# Reshaping a nanobody against an HPt domain-containing protein

Our target was an HPt domain-containing protein from a hydrothermal vent metagenome, possibly just one domain of it: MPESNAIDSNTIASLKEIMGDAFSMLINTFTDDTGKLIHSLTELQQQNDLDVFTRNAHSIKSSSANVGALQLSAIAAVLEARGKNGDISNTSALIEKLSTEFSHACDELNALN

Our starting binder was this nanobody: QVQLVESGGGLVQAGGSLRLSCAASGFTGEIIAMAWYRQAPGKEREWVAAINVFYGLTKYADSVKGRFTISRDNAKNTVYLQMNSLKPEDTAVYYCYVLSGGKYWGQGTQVTVSA

Predicted structure:
């Protein structure tokens, strides 16, 4: 029962239509770059590196919205807000949720490639 | 309220240049992509060029590749189309398009290229 998807179908269909054969490059760039940013968050949290944590969460939020990964973007927005407020302790569960949603988004994007 | 304001159209001789602008305002969501389409008299609207906002990736129709350049100014949410080496077949109404949660169209600007 598909009540929700990791990727907004209208957004990704429109993006694929506009970008044509550049769509695969866009998706591969998202998967690679955003994956690296997500993998960085645990260590940044442990180091209490508020500045880099916040910048990376912001980048994840924006890149996710760009490919229609709206749930992923929303989780990243919460992490960005935590960084802006100076409180990134106890973000481990949110980072785990982000990683899981990223995997779901990537599976859906790869199926459309 | 969402607004797309196109400018820069006009009459130009073949071989000339024009620069179109489209200022986008009033969007509450992320702007994902911006594009230019055109419609010549008696023809269907056709895609001309697009730019992905986050990654800056650009794409062009074969008929304009090498002559037209799409670019944008992030600070002003403005997309441009630099049109060089214009041909009479480029004569059309040019429409700005923005993808942001939905599809948004400008009212168009006329480009006329005389022989």
């Amino acid at each position: 029962m598909p009540e929700s998807n990791a990727i907004d179908s209208n957004t990704i269909a429109s993006l694929k239509e506009i970008m044509g054969d550049a769509f695969s490059m866009l998706i591969n760039t998202f998967t690679d770059d955003t994956g690296k940013l997500i993998h960085s968050l645990t260590e940044l949290q442990q180091q209490n590196d508020l500045d880099v944590f916040t910048r990376n969460a912001h980048s994840i939020k924006s890149s996710s919205a760009n490919v229609g990964a709206l749930q992923l973007s929303a989780i990243a927005a919460v992490l960005e807000a935590r960084g802006k407020n100076g409180d990134i302790s106890n973000t481990s569960a949110l980072i785990e949720k982000l990683s899981t949603e990223f995997s779901h988004a990537c599976d859906e994007l790869n199926a459309l490639n | 309220q969402v607004q797309l304001v196109e400018s820069g159209g006009g009459l130009v001789q073949a071989g000339g240049s024009l620069r179109l602008s489209c200022a986008a305002s009033g969007f509450t969501g992320e702007i994902i992509a911006m594009a230019w389409y055109r419609q010549a008299p008696g023809k269907e609207r056709e895609w001309v060029a697009a730019i992905n906002v986050f990654y800056g990736l650009t794409k062009y129709a074969d008929s304009v590749k090498g002559r037209f350049t799409i670019s944008r100014d992030n600070a002003k949410n403005t997309v441009y189309l630099q049109m060089n080496s214009l041909k009479p077949e480029d004569t059309a109404v040019y429409y700005c398009y923005v993808l942001s949660g939905g599809k948004y169209w400008g009212q168009g600007t006329q480009v006329t290229v005389s022989a």

The site was mostly helical. The target's L15, I18, M19, M25, L26 and F30 offered a hydrophobic surface, accompanied by acidic E17, D21 and D33 and a polar stretch around S62, S63 and N66. All three nanobody CDRs reached it.

Every structure and binding verdict here came from computation, with nothing measured. Each round made replacements in the incumbent, the best design so far. Numbering runs sequentially along each chain, without an antibody scheme. Replaced residues are always the binder's, and the residues they touch are the target's.

## 1. I32P and N52V

We began in CDR1, where I32 made a backbone hydrogen bond to N66, and CDR2, where N52 hydrogen-bonded to N66 and packed against M19 and L26. The I32P/N52V variant was predicted to bind far less tightly than the incumbent.

Both bonds disappeared, as did the salt bridge from the binder's K59 to D21. Proline lacks a backbone NH and restricts loop shape, which may have compounded the loss of asparagine's polar group.

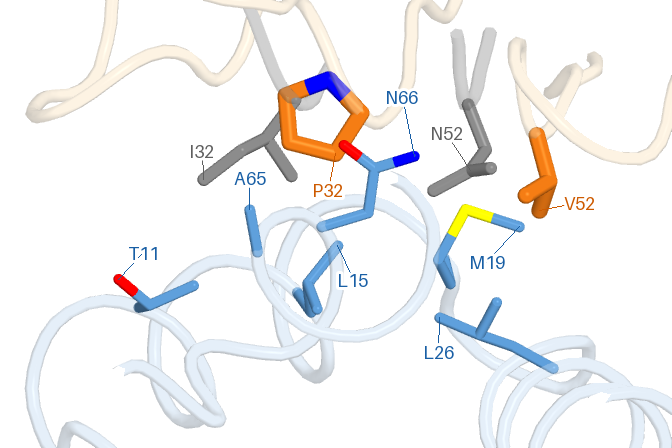
I32P and N52V near target M19, L26 and N66, with old side chains gray, new ones orange and target residues blue. Dashes in these pictures mark polar contacts in a single prediction; the discussion ignores those that don't recur across predictions.

## 2. M34E and N52V

M34 had no steady target contact, while N52 linked M19, L26 and N66. Versus the incumbent, M34E with N52V bound worse in the prediction.

Valine kept the hydrophobic contacts but lost the bond to N66, and E34 reached nothing. Position 34 usually faces a nanobody's core, so a charge there may have unsettled the loop.

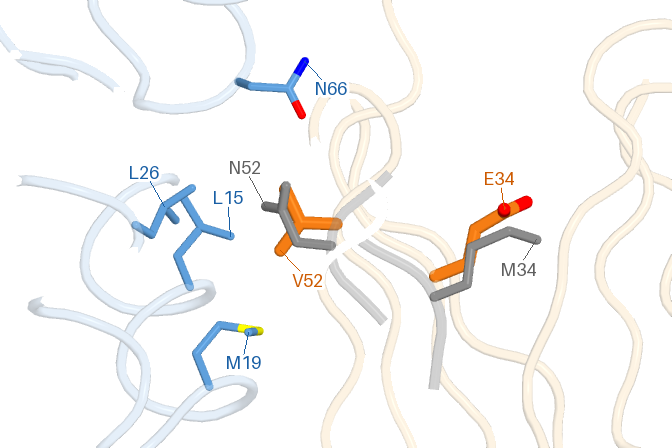
M34E and N52V, with target L15, M19, L26 and N66.

## 3. E30S and N52F

The binder's E30 rested against A65, and N52 still held its bond to N66. With E30S and N52F included, the binder was expected to underperform the incumbent.

Serine only grazed the target. Phenylalanine reached L15, M19, L26 and N66, but the hydrogen bonds from positions 32 and 52 were gone. Perhaps the ring crowded this spot.

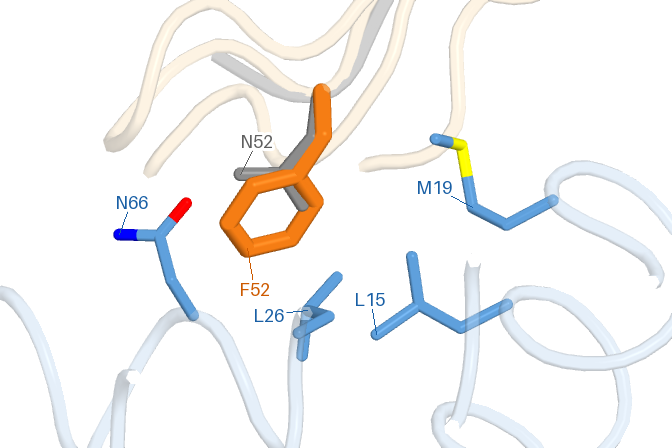
N52F beside target L15, M19, L26 and N66.

## 4. N52A and L57I

Here N52, the partner of N66, changed together with L57, which lay against M25 and L26. The N52A/L57I variant was predicted to bind more tightly than the incumbent, and took its place.

Alanine touched only M19, while isoleucine added M19 to its contacts. The binder's I32 reached L15, and its Y55 gained a hydrogen bond to the target's D33. Both original bonds to N66 were lost, so neither was indispensable. A smaller residue 52 plausibly let the loops settle differently, though the credit belonged to the pair.

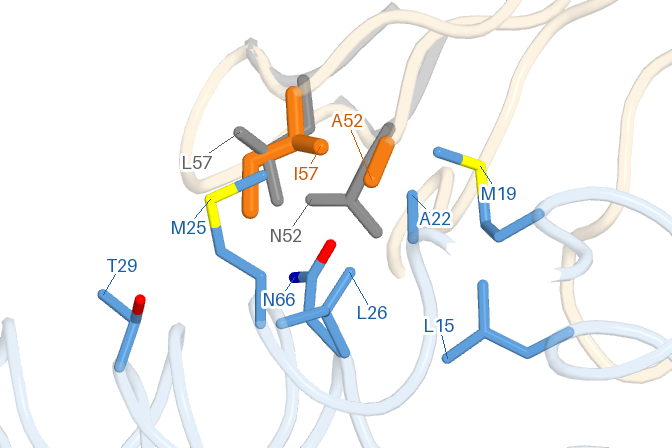
N52A and L57I among target M19, M25, L26 and N66.

## 5. I51Y and K59F

I51 merely brushed M19, whereas the binder's K59 packed against it and formed the salt bridge with D21. Versus the incumbent, I51Y with K59F had much weaker predicted binding.

Phenylalanine met M19, A22 and M25, and Y51 found no steady partner. The salt bridge and the Y55 bond to D33 both vanished, and the added hydrophobic contact apparently could not compensate.

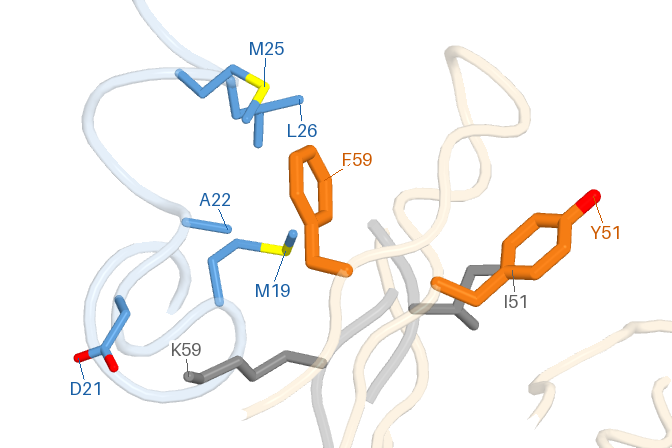
I51Y and K59F, with target M19, D21, A22 and M25.

## 6. I32L and V53T

I32 now sat against L15 and N66, and V53 lightly touched N66. With I32L and V53T included, the binder was expected to fall behind the incumbent.

Leucine traded L15 for T11, threonine made no steady contact, and Y55 lost its bond to D33. Moving the side-chain branch at position 32 may have shifted the fit.

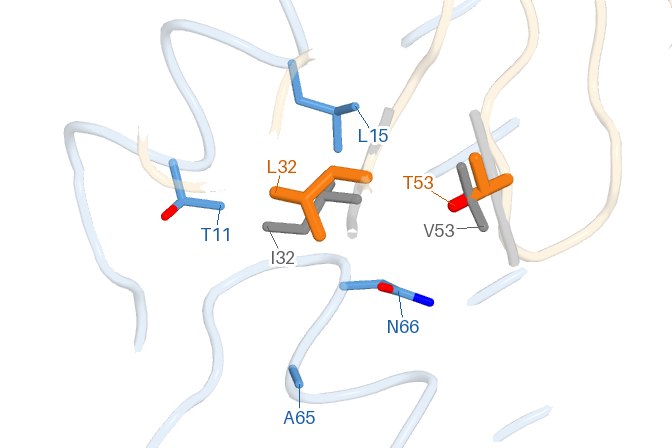
I32L and V53T, with target T11, L15 and N66.

## 7. Y97R and K103G

Over in CDR3, Y97 packed against I18, and K103 skimmed S14 and E17. The Y97R/K103G variant was predicted to bind less tightly than the incumbent.

Arginine scarcely reached I18, and glycine held no contact. A flexible, charged side chain was probably a poorer cover for isoleucine than an aromatic ring.

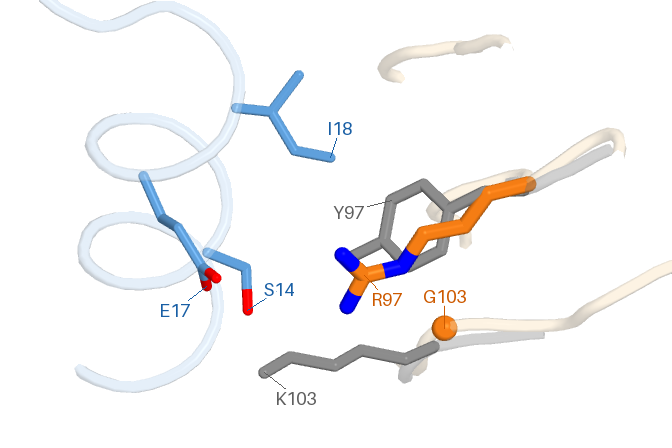
Y97R and K103G near target S14, E17 and I18.

## 8. A52D and F54Y

A52 touched M19, and F54 lay across S62, S63 and N66. Versus the incumbent, A52D with F54Y bound about equally well in the prediction, and was not kept.

Aspartate touched L26 and restored a hydrogen bond to N66, while tyrosine bonded to the backbone of the target's S59. The cost of stripping water from a charge may have offset those gains.

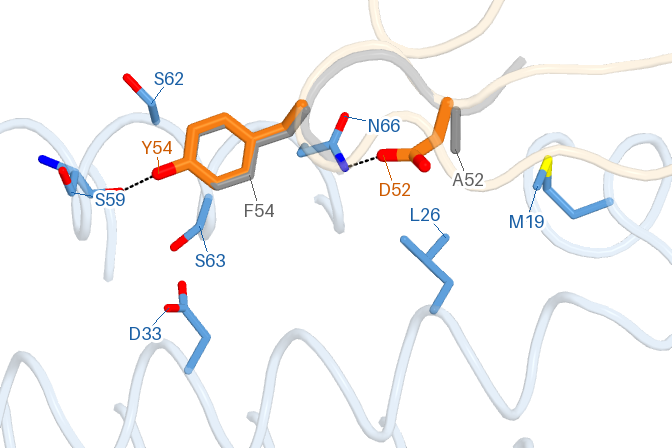
A52D and F54Y, with target L26, S59, S62, S63 and N66.

## 9. I32L and T58F

I32 contacted L15 and N66, while T58 only grazed M19. With I32L and T58F included, the binder was expected to trail the incumbent.

Leucine kept both partners this time, and phenylalanine added nothing. The binder's E30 gained a hydrogen bond to N66, but Y55 lost contact with D33, a possible reason for the decline.

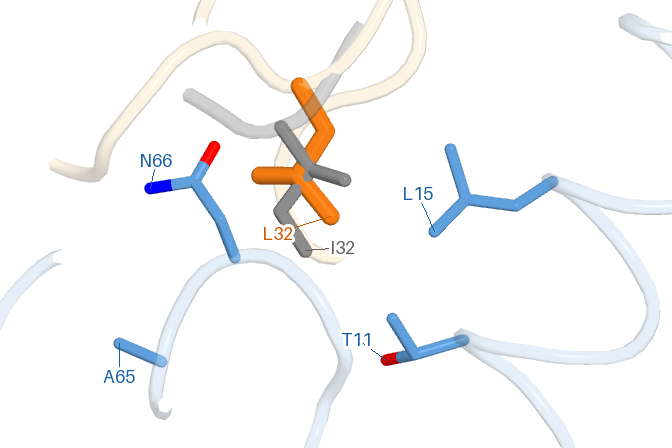
I32L beside target T11, L15, A65 and N66.

## 10. I32F and Y55S

Along with I32, which met L15 and N66, this round replaced Y55, which covered the target's T29 and F30 and bonded to D33. The I32F/Y55S variant was predicted to bind far more weakly than the incumbent.

Phenylalanine exchanged L15 for T11, and serine made no steady contact. Removing tyrosine's ring and its long reach probably cost a substantial anchor.

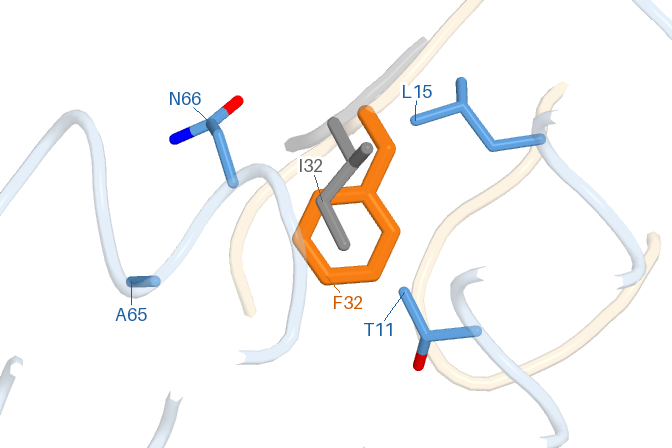
I32F beside target T11, L15, A65 and N66.

## 11. A33G and F54Y

The binder's A33 lightly touched L15 and I18, and F54 covered S62, S63 and N66. Versus the incumbent, A33G with F54Y had stronger predicted binding, so both were carried forward.

Tyrosine kept the same partners, without the bond to S59 seen in round 8. Glycine only brushed I18, while the binder's A50 packed against it. Losing a methyl group may have allowed closer seating, but the contacts did not clearly explain the gain.

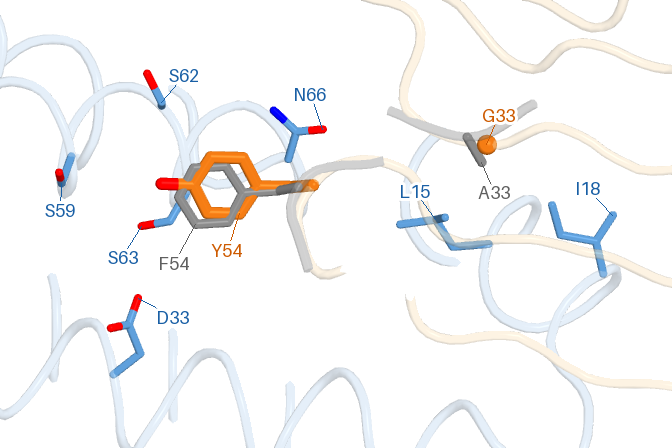
A33G and F54Y, with target L15, I18, S62, S63 and N66.

## 12. A52K and Y54S

A52 now touched M19 and L26, and Y54 spanned S62, S63 and N66. With A52K and Y54S included, the binder was expected to fall far short of the incumbent.

The prediction found no reliable binding arrangement, leaving no contacts to interpret. A long, charged lysine beside hydrophobic residues and the loss of a ring were both plausible causes.

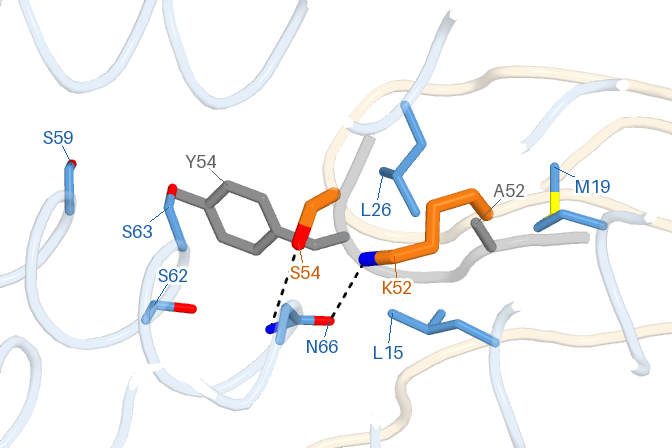
A52K and Y54S, with target M19, L26, S62, S63 and N66.

## 13. Y54F and Y55F

Y54 lay on the polar stretch, and Y55 met the target's T29, F30 and D33. The Y54F/Y55F variant, lacking both hydroxyls, was predicted to bind less tightly than the incumbent.

F54 kept its partners. F55, unable to hydrogen-bond to D33, retained F30 but shifted toward L26, S63 and V67. That suggested the hydroxyl at 55 helped position its ring.

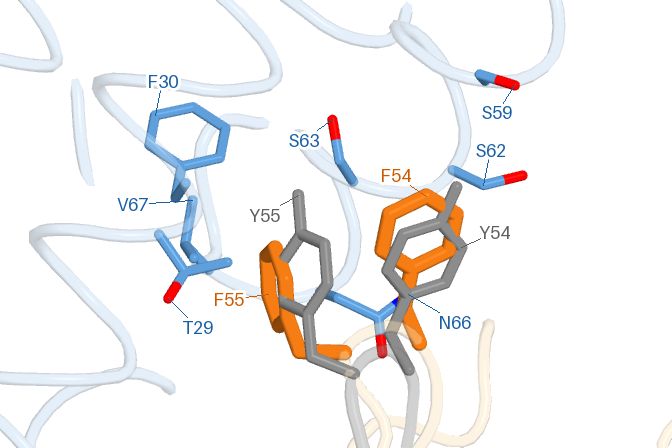
Y54F and Y55F near target T29, F30, S63, N66 and V67.

## 14. M34I and Y97F

M34 just reached I18, and Y97 packed against it. Versus the incumbent, M34I with Y97F bound about as well in the prediction, and the incumbent stayed.

Both positions kept their contacts. Read alongside round 7, this suggested that the ring at 97 mattered more than its hydroxyl.

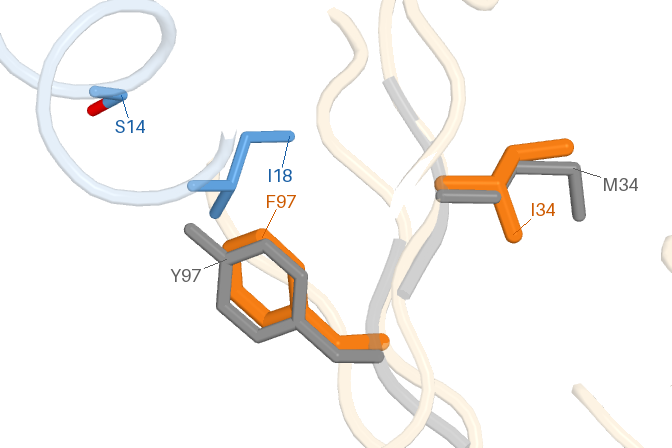
M34I and Y97F, with target S14 and I18.

## 15. I32W and Y54M

I32 touched L15, Y54 touched S62 and S63, and both met N66. With I32W and Y54M included, the binder was expected to perform far below the incumbent.

Tryptophan left L15 and spread across T11, I12, N66, V67 and G68. Methionine reached toward L26 and F30, and Y55 lost D33. The extra bulk at 32 may have displaced the neighboring loop.

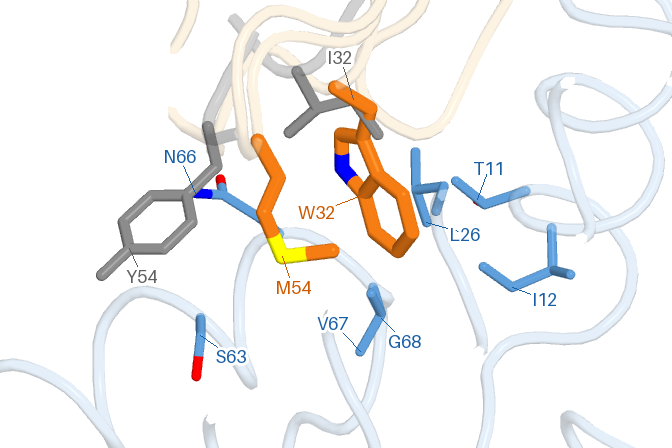
I32W and Y54M among target T11, I12, L26, N66 and V67.

## 16. I31A and K103R

I31 only brushed N66, while K103 now formed a salt bridge with E17. The I31A/K103R variant was predicted to bind about as well as the incumbent, and was not adopted.

Alanine still grazed N66, and arginine packed against S14 without the salt bridge. That bridge therefore seemed modest in value, or replaceable.

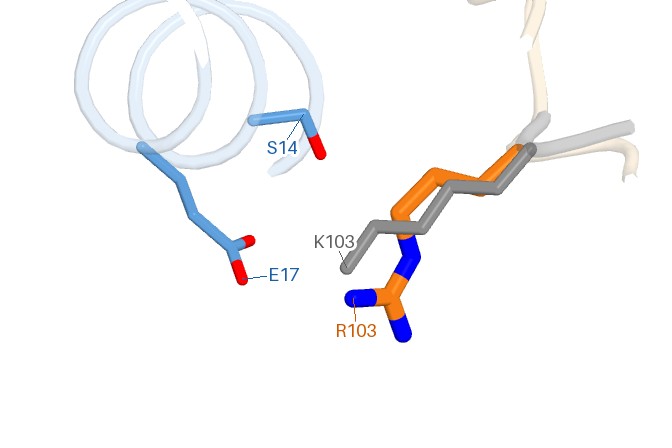
K103R beside target S14 and E17.

## 17. E30Y and I32V

In this incumbent, the binder's E30 hydrogen-bonded to N66, and I32 contacted L15 and N66. Versus the incumbent, E30Y with I32V was predicted to bind better, and both were kept.

Tyrosine gave up the bond and lay against S62 and A65, while valine retained both partners. A broad ring probably suited those small target residues, and valine preserved isoleucine's branching with less bulk. Neither was tested alone.

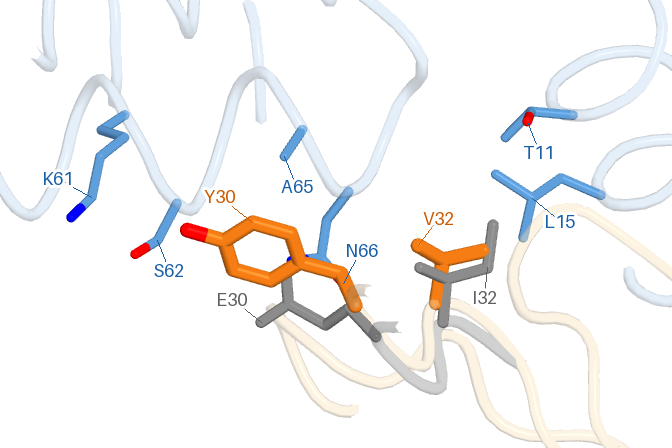
E30Y and I32V, with target L15, S62, A65 and N66.

## 18. A50L and I57V

A50 sat against I18, and I57 against M19, M25 and L26. With A50L and I57V included, the binder was expected to lag far behind the incumbent.

No dependable placement on the target emerged. Leucine may have overfilled the space beside I18, or valine may have covered too little of the hydrophobic patch.

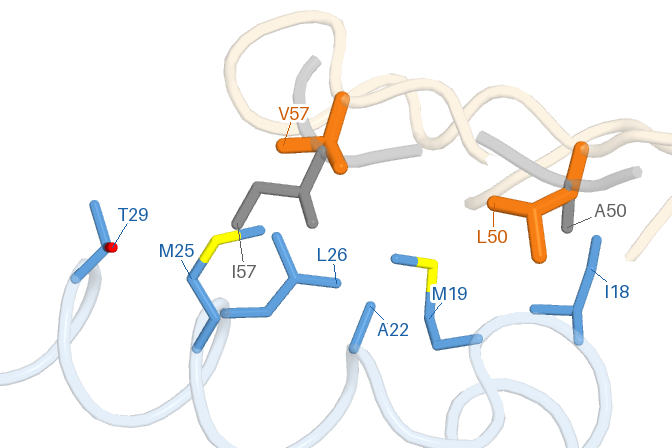
A50L and I57V, with target I18, M19, M25 and L26.

## What this target wanted

The best design came from round 17 and carried E30Y, I32V, A33G, N52A, F54Y and L57I: QVQLVESGGGLVQAGGSLRLSCAASGFTGYIVGMAWYRQAPGKEREWVAAIAVYYGITKYADSVKGRFTISRDNAKNTVYLQMNSLKPEDTAVYYCYVLSGGKYWGQGTQVTVSA

It was predicted to bind far better than the starting nanobody, with a confidently modelled interface.

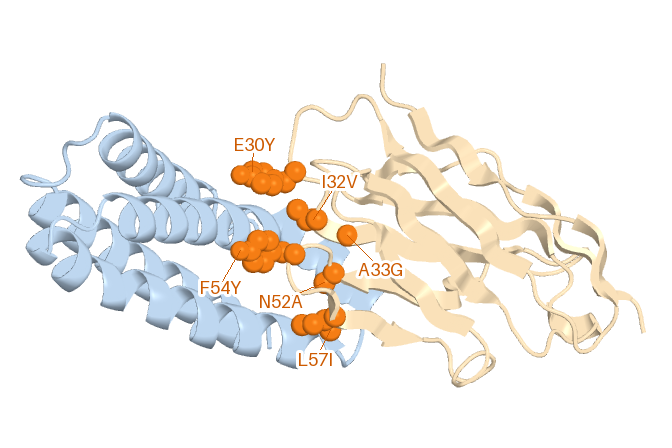
The final complex, with the target pale blue, the binder pale orange and side chains that differ from the start as orange spheres.

Because replacements came in pairs, the lessons for single positions remained inferences. The predictions favored compact binder residues against the target's hydrophobic surface: valine at 32 by L15, glycine at 33 and alanine at 50 by I18, and alanine at 52 with isoleucine at 57 over M19 and L26.

They also favored aromatic rings: tyrosines at 30 and 54 along the target's S62 to N66 stretch, and tyrosine or phenylalanine at 97 against I18, with the binder's L99 covering S14 and L15. The most consistent polar feature was the binder's Y55 bond to the target's D33, since every variant that lost it fared worse. The binder's K59 also seemed worth keeping opposite D21, while position 103 tolerated arginine.

The predictions disfavored designs with proline, leucine or large rings at 32, bulky residues at 50 or 52, or no ring at 54 or 55. Extra contacts alone were a poor guide, especially when they came at the expense of the binder's Y55 anchor.